# Fitting an antibody to an acidic helical face of a Paenibacillus phage protein

A surface that mixes carboxylates with exposed hydrophobic side chains poses a chemical problem: a binder must cover the greasy parts without stranding the charges away from water. This site on a Paenibacillus phage protein was such a surface, largely helical and rich in aspartate and glutamate. All structures here were computed, and every gain, loss or tie was an estimate rather than a measurement.

Target sequence: MGKLTDLDEAIFDYEGEHGRIPEKVIVSIKYFNELIKDPKARQAVILSHDGSLTIMGIPCEKKPKQTEDYIFE

Starting antibody Fv: VH: EVQLQQSGGELAKPGASVKMSCKSSGYGFEFYQMHWAKQAAGAGLEWIGYINPLNGETAYNAAFKGKATLAADKSSSTAYMAAAALTSEDSAVYYCARFQFAASGYWGQGTTLTVSS VL: DVLMTQAPLTLPVSLGDQASISCRSSQAVIDDDGYTYLEWYLQKPGQSPALLIYKASKRFSGVPDRFSGSGSGTDFTLKISRVEAEDLGVYYCFQKVHVPPTFGGGTKLEIK

Computed backbone of the complex, before any changes:
């Protein structure tokens, strides 16, 4: 299952629709846990020492009660 | 809005070295590998290698080991390719491209290198 | 290295014709994640390559629906249902599953 690549594609589609990358990606806990199982996530998902999280260079938040896999802002 | 702007064309003599650049904008430069490709006149595309700007990791096509050197400068969002010991066989257009897992849709406009005596 | 073999090398057409371009790989193009990362590019004279198709069959943003990609494993096809003048140029397939990633040798689409 290519969950990381599916998110990469969704960001790409967002760029096409809005003319810009998303300012934030908000993910469910379940989706995030599945996403980081992909070996490609080593470069794509970055947790900085200050606790900030990015996916593909986009600020990322995990939202415990979110039912959607991901939301772009 | 994602843009890759490559440096201008180069004219070089055999045996010389050149360094060309690929300046990125519109995305987080350090989070995507930058790939390079060569296209000699009338020929197809040939992959040179990549650099991971986050940690400096590089990999090269065996055909370009010792010929090409890739570098990245995070502070200027710029990737570089240097080529040494030039011969007429190095005459080509050189492209940078942002790597994505799903699609590699963002390419620079190319830098033409002409090596002549 | 994975060899990508395109056919034909030159494809003469009349405007409005259907065109079909083949790309065959020396190894299966399938990633451990189950996806086939095979791309098609069009390069017009004096321009950089422009992405048409990714993941074997998905059209890149802004690409007309007359372009379609298909295939899996080692055999891939790009079809143009009705060739227009803006479609002329050289088409390349590209695999990025195996290292090094490799391009096909190109197919020149030109007017008869």
């Amino acid at each position: 299952m290519g969950k990381l690549t599916d998110l990469d594609e969704a960001i790409f589609d967002y760029e096409g629709e809005h003319g810009r990358i998303p300012e934030k990606v908000i993910v469910s806990i379940k989706y995030f846990n599945e996403l980081i199982k992909d070996p490609k996530a080593r470069q794509a998902v970055i947790l900085s020492h200050d606790g900030s999280l990015t996916i593909m260079g986009i600020p990322c938040e995990k939202k415990p009660k979110q039912t959607e896999d991901y939301i772009f802002e | 809005e994602v843009q890759l702007q490559q440096s201008g064309g180069e004219l070089a003599k055999p045996g010389a070295s050149v360094k060309m650049s690929c300046k990125s904008s519109g995305y987080g430069f350090e989070f995507y590998q930058m790939h390079w490709a060569k296209q000699a006149a009338g020929a197809g595309l040939e992959w040179i290698g990549y650099i991971n700007p986050l940690n400096g990791e590089t990999a090269y096509n065996a055909a370009f080991k010792g010929k090409a050197t890739l570098a990245a400068d995070k502070s200027s969002s710029t990737a570089y390719m240097a080529a040494a010991a030039l011969t007429s066989e190095d005459s080509a257009v050189y492209y940078c491209a942002r790597f994505q897992f799903a699609a590699s849709g963002y390419w620079g406009q190319g830098t033409t290198l002409t090596v002549s005596s | 290295d994975v060899l990508m073999t395109q056919a034909p090398l030159t494809l003469p057409v009349s405007l409005g014709d259907q065109a079909s371009i083949s790309c065959r790989s020396s190894q299966a193009v399938i990633d451990d994640d189950g996806y086939t990362y095979l791309e098609w590019y069009l390069q017009k004279p004096g321009q950089s390559p422009a992405l048409l198709i990714y993941k074997a069959s998905k059209r890149f943003s802004g690409v007309p629906d007359r372009f379609s990609g298909s295939g899996s494993g080692t055999d891939f096809t790009l079809k143009i249902s009705r060739v227009e003048a803006e479609d002329l140029g050289v088409y390349y397939c590209f695999q990025k599953v195996h290292v090094p990633p490799t391009f096909g040798g190109g197919t020149k689409l030109e007017i008869k």

Binder residues are marked HC for heavy chain or LC for light chain, and unmarked residues belong to the target. Numbering runs sequentially along each chain. Each candidate was made from, and compared with, the best design so far, called the template.

## 1. HC N52L and HC A102N

The candidate with HC N52L and HC A102N scored below the template. HC Asn52 had hydrogen-bonded to the target's Gln43, while HC Ala102, in CDR-H3, had rested against Glu9 and bonded to Asp8 through its backbone. The edited complex could not be placed reliably, so there were no new contacts to show which edit was responsible.

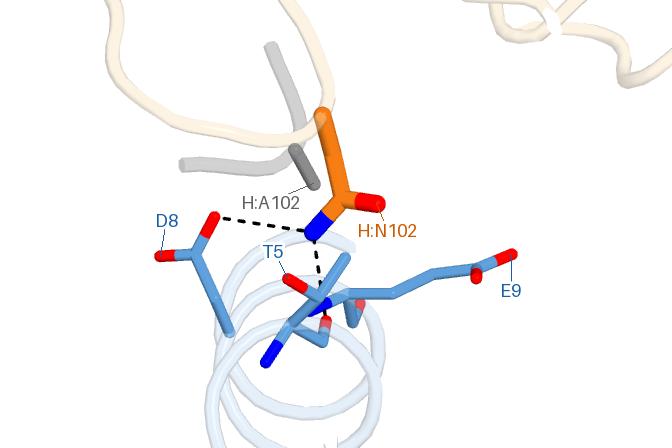
HC A102N is shown near target Thr5, Asp8 and Glu9, with the old side chain gray, the new one orange and target residues blue. Each close-up shows one of several predicted models, with close polar atoms joined by dashes; the description keeps to bonds found in a majority of the models.

## 2. HC L54K and HC F101L

Combining HC L54K with HC F101L left the score about level. In CDR-H2, lysine bonded to the backbone of Gln43, where leucine had made no lasting contact. HC Leu101 kept phenylalanine's packing on Leu4, Thr5 and Lys40, gave up Met56, and added packing and a backbone hydrogen bond at Asp8. Neither edit was retained.

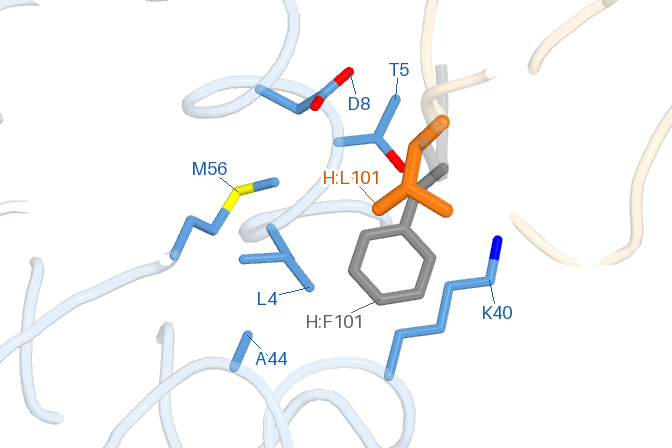
HC F101L is shown with target Leu4, Thr5, Asp8, Lys40 and Met56.

## 3. HC R98K and LC K58N

HC R98K with LC K58N scored much like the template. HC Arg98 had only grazed Glu15, and lysine made no stable contact. In CDR-L2, LC Asn58 replaced a salt bridge to Glu9 with a neutral hydrogen bond. A polar partner may have sufficed there, particularly as LC Lys55 already paired with Glu9 in the template.

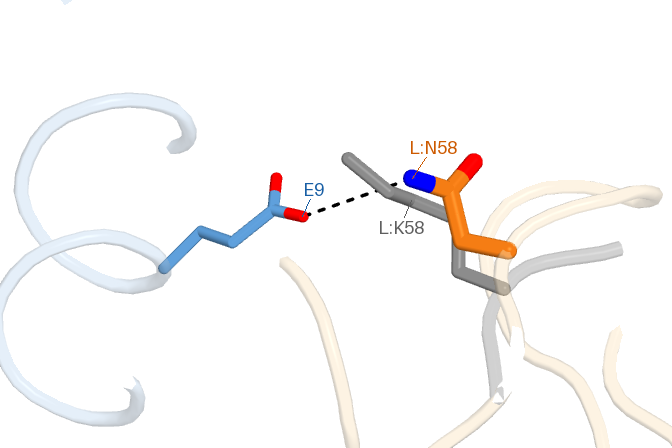
LC K58N is shown beside target Glu9.

## 4. HC Y32K and HC N52L

A near tie followed from HC Y32K and HC N52L. In CDR-H1, HC Lys32 traded tyrosine's packing on Met56 for a salt bridge to Asp8, while HC Gln100 lost its hydrogen bond to that carboxylate. Asp8 had in effect swapped partners. HC Leu52 lay against Gln43 instead of bonding to it. Its tolerance here cast suspicion on HC A102N in candidate 1, without settling the matter.

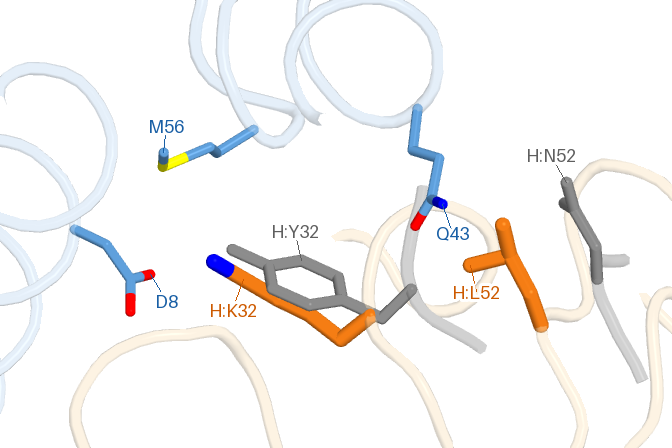
HC Y32K and HC N52L are shown with target Asp8, Gln43 and Met56.

## 5. HC N52T

On its own, HC N52T scored neither clearly above nor below the template. Threonine lost the hydrogen bond to Gln43 and found no replacement, while LC Lys55 gained packing on Glu9. The Gln43 bond therefore seemed dispensable.

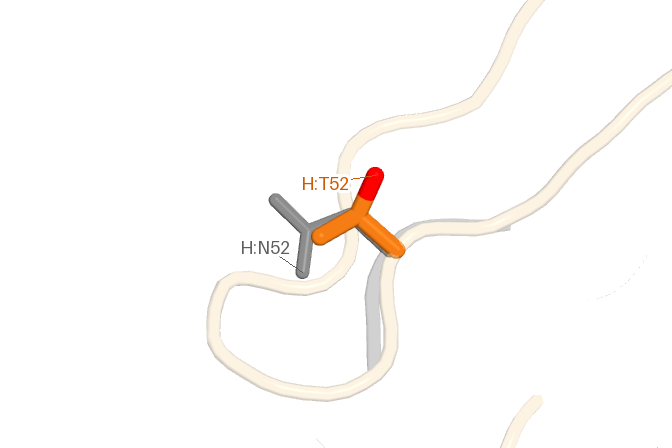
HC N52T is shown with the old binder laid onto the new pose and no target residue near enough to draw.

## 6. HC F101W

HC F101W made little difference to the score. The larger ring kept Thr5 and Lys40 but lost Leu4 and Met56, and the backbone bonded to Asp8. Extra aromatic area had not produced broader packing.

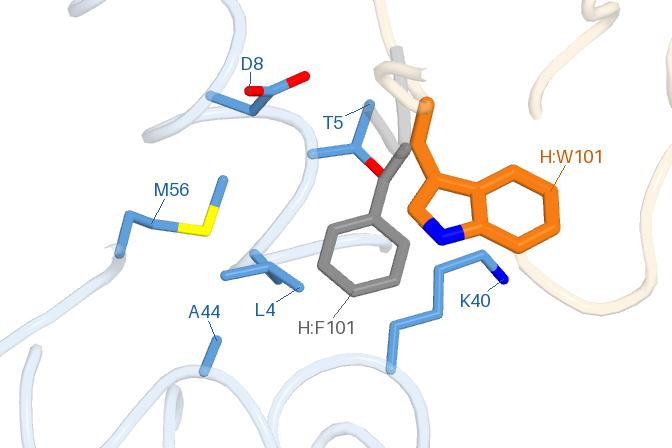
HC F101W is shown with target Leu4, Thr5, Asp8, Lys40 and Met56.

## 7. HC G28P

With HC G28P, the candidate scored above the template. Glycine at this CDR-H1 position had no consistent contact, whereas proline packed against the target's loop residues Ile21 and Gly57. Its ring plausibly extended the nonpolar patch covered by HC Phe31, and it may also have stiffened the binder's loop. This candidate became the template.

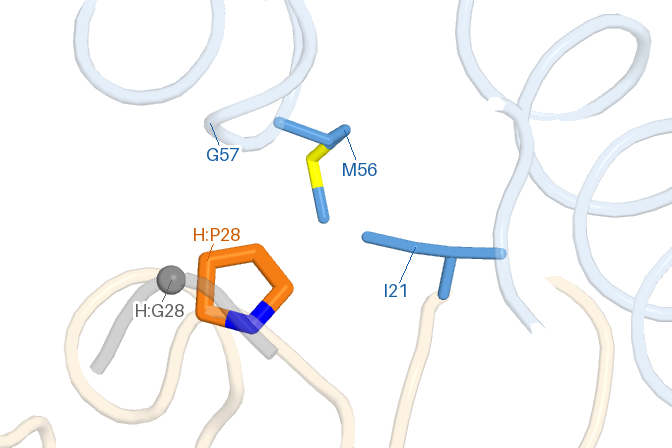
HC G28P is shown with target Ile21, Met56 and Gly57.

## 8. HC F101L

Tried alone, HC F101L scored on a par with the new template. Here phenylalanine already made the backbone bond to Asp8. Leucine preserved it, along with packing on Leu4, Thr5, Asp8 and Lys40, but lost Met56; LC Tyr35 also left Gly2. With phenylalanine, leucine and tryptophan all tolerated, the position appeared to accept hydrophobic bulk of varied shape.

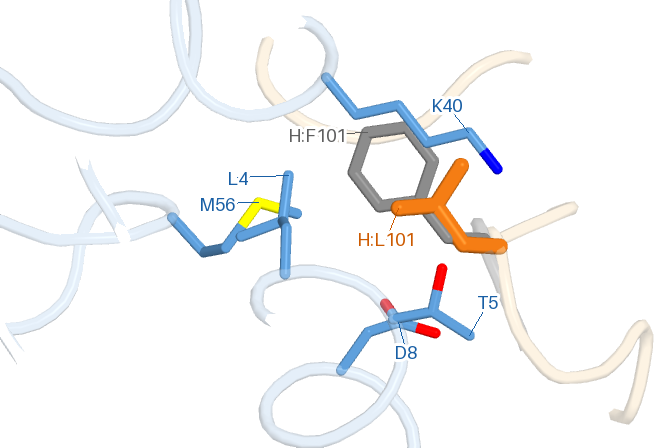
HC F101L is shown among target Leu4, Thr5, Asp8, Lys40 and Met56.

## 9. LC Y54G and LC F60L

Together, LC Y54G and LC F60L scored below the template. LC Tyr54, a framework residue, had packed on Glu9 and Phe12 and hydrogen-bonded to Glu9 and Asp13. Glycine did none of this, although LC Leu60 still covered Phe12. HC Gln100 shifted from Asp8 and Phe12 to Met56, LC Ser61 lost its bond to Gly16, and LC Lys58 gained a salt bridge to Asp13. Removing the tyrosine was the likelier cause, though it was not tested alone.

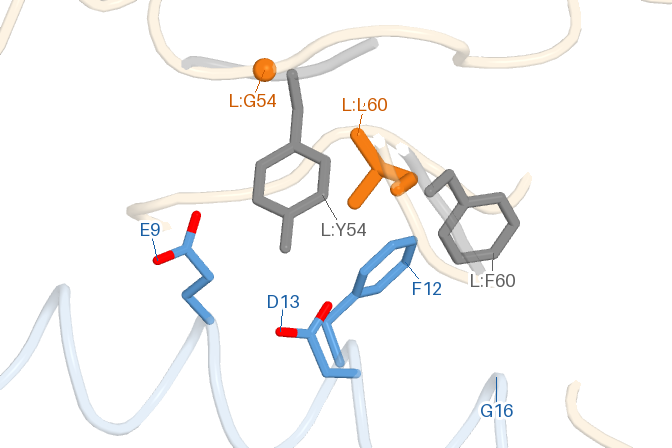
LC Y54G and LC F60L are shown with target Glu9, Phe12, Asp13 and Gly16.

## 10. HC P28T and LC Y54W

The pair HC P28T and LC Y54W scored far below the template. The edits replaced the proline on Ile21 and Gly57 and the tyrosine spanning Glu9, Phe12 and Asp13. No trustworthy binding arrangement emerged. Tryptophan is bulkier than tyrosine and lacks its hydroxyl, which may have mattered, but its effect could not be separated from the loss of proline.

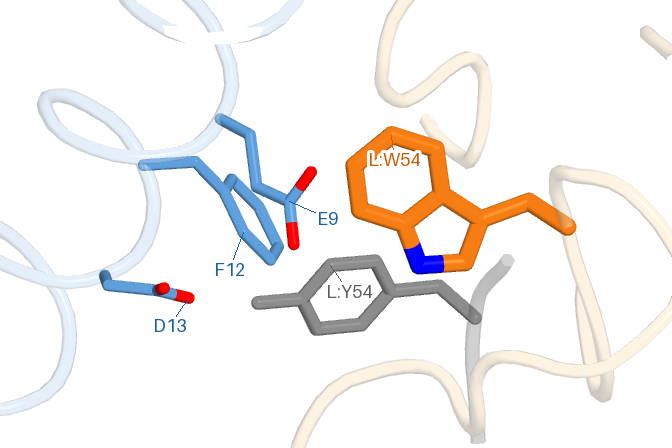
LC Y54W is shown with target Glu9, Phe12 and Asp13.

## 11. HC Q100S

HC Q100S lifted the score above the template's. Serine kept the hydrogen bond to Asp8 while shedding glutamine's packing on Asp8 and Phe12. Elsewhere, HC Phe31 gained Ala44, HC Leu54 reached Gln43 and LC Lys58 packed on Glu9, although HC Phe101 left Met56 and LC Tyr35 left Gly2. The shorter donor may have let neighboring loops settle more comfortably. The edit was carried forward alongside HC Pro28.

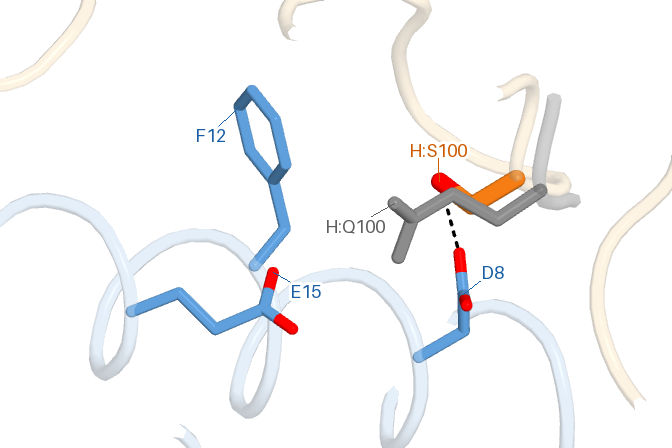
HC Q100S is shown with target Asp8, Phe12 and Glu15.

## 12. LC S61N

The score was essentially unchanged by LC S61N. Like serine, asparagine lay against Gly16 and hydrogen-bonded to its backbone. Either small polar residue seemed adequate at this CDR-L2 position, and the template kept serine.

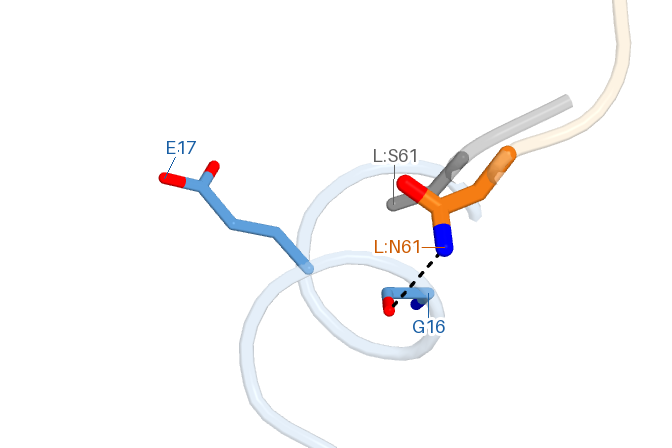
LC S61N is shown near target Gly16 and Glu17.

## 13. HC A102R and LC F60Y

Introducing HC A102R and LC F60Y put the candidate far below the template. LC Tyr60 covered Phe12 and Gly16 as phenylalanine had. HC Arg102, however, lost alanine's backbone bond to Asp8 and its packing on Glu9, and lay on Thr5 instead. HC Pro28 gained Met56, but HC Phe31 lost Ile46, HC Leu54 lost Gln43, and the salt bridge from LC Asp33 to Lys40 broke.

Despite the acids nearby, arginine formed no salt bridge. Together with candidate 1, this suggested little room at HC position 102, though neither candidate isolated it.

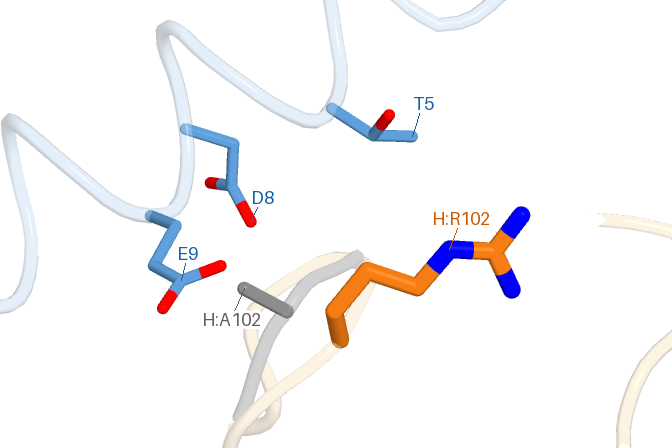
HC A102R is shown with target Thr5, Asp8 and Glu9.

## 14. HC F31W and HC R98V

HC F31W paired with HC R98V scored far below the template. HC Phe31 had nestled against Ala44, Ile46, Met56 and Gly57, and in this template HC Arg98 formed a salt bridge with Glu15. The candidate's placement was too uncertain to yield contacts. Crowding by the larger ring, loss of the charge, or both could have been responsible.

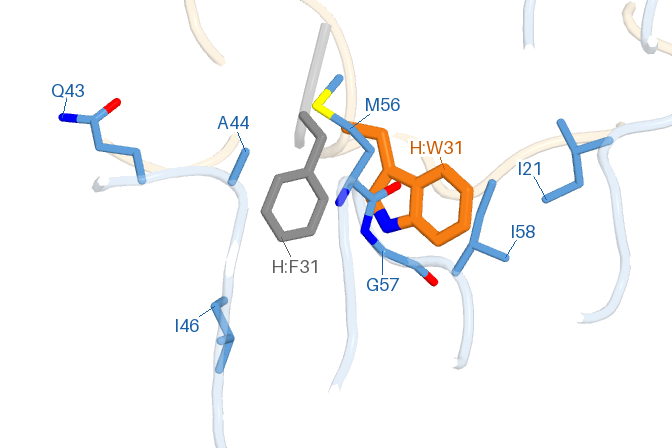
HC F31W is shown with the variant laid onto the earlier design's pose, near target Ala44, Ile46, Met56 and Gly57.

## 15. LC Y37L and LC V99L

The candidate carrying LC Y37L and LC V99L scored above the template. LC Leu37 gave up tyrosine's packing on Thr5, and LC position 99, in CDR-L3, had no persistent target contact before or after. The gains lay elsewhere in CDR-L1, where LC Asp33 packed on Gly2 and LC Tyr35 bonded to the Gly2 backbone. The loop may have been reseated, but the contacts did not reveal which edit helped. Both entered the template.

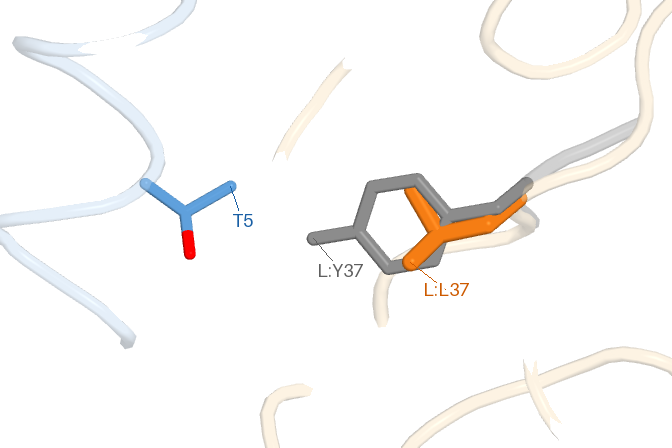
LC Y37L is shown near target Thr5.

## 16. LC D33N

LC D33N dropped the score below the template's. Aspartate had packed on Met1 and Gly2 and formed a salt bridge with Lys40, while sitting near the like-charged Asp38. Neutral asparagine merely brushed Met1, Gly2 and Thr5. Also lost were the LC Tyr35 bond to Gly2, HC Phe101 packing on Lys40 and the HC Asn52 bond to Gln43. Attraction to Lys40 apparently outweighed repulsion from Asp38, and aspartate stayed.

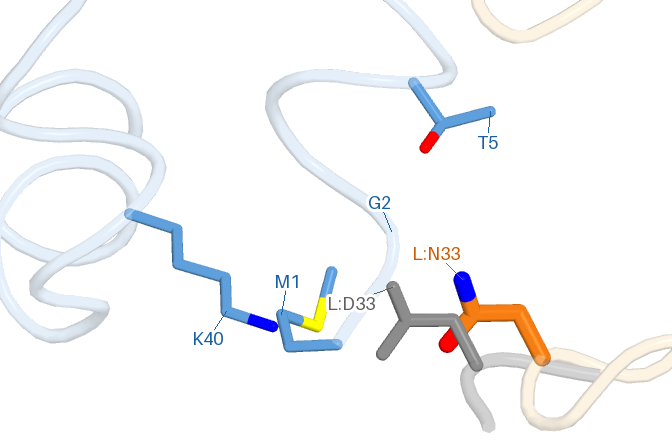
LC D33N is shown with target Met1, Gly2, Thr5 and Lys40.

## The resulting design

The best design was candidate 15, carrying HC G28P, HC Q100S, LC Y37L and LC V99L. It scored far above the starting antibody, and its interface was predicted with confidence.

Final sequence: VH: EVQLQQSGGELAKPGASVKMSCKSSGYPFEFYQMHWAKQAAGAGLEWIGYINPLNGETAYNAAFKGKATLAADKSSSTAYMAAAALTSEDSAVYYCARFSFAASGYWGQGTTLTVSS VL: DVLMTQAPLTLPVSLGDQASISCRSSQAVIDDDGYTLLEWYLQKPGQSPALLIYKASKRFSGVPDRFSGSGSGTDFTLKISRVEAEDLGVYYCFQKVHLPPTFGGGTKLEIK

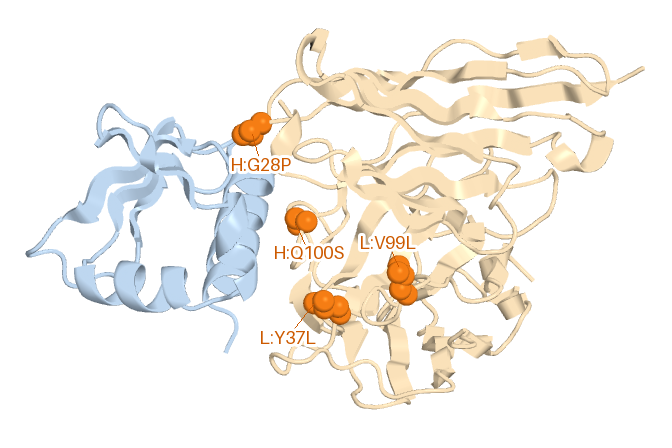
The whole final complex is shown with the target pale blue, the binder pale orange and side chains that differ from the start as orange spheres.

## What this target wanted from a binder

The predictions favored compact groups facing the target's Asp8: a short hydrogen-bond donor at HC Ser100, and backbone bonds from HC Phe101 and HC Ala102. HC position 101 accepted several hydrophobic side chains against Thr5 and Lys40. The nonpolar patch around Ile21, Ile46, Met56 and Gly57 suited HC Pro28 and HC Phe31.

Around Phe12, the favored design offered the rings of LC Tyr54, LC Phe60 and HC Tyr106. It met Glu9 and Asp13 with lysine or a hydroxyl, and Glu15 with HC Arg98, although LC Lys58 seemed replaceable by a neutral donor. At the target's N-terminal end, the predictions favored a negative charge at LC Asp33 facing Lys40, with LC Tyr35 bonding to Gly2 and Asp6.

The clearest thing to avoid was neutralizing LC Asp33. Enlarging HC Ala102 or HC Phe31 and replacing LC Tyr54 also looked unfavorable, though that evidence came only from paired edits. Adding positive charge to meet this acidic face brought no predicted gain in any candidate that did so.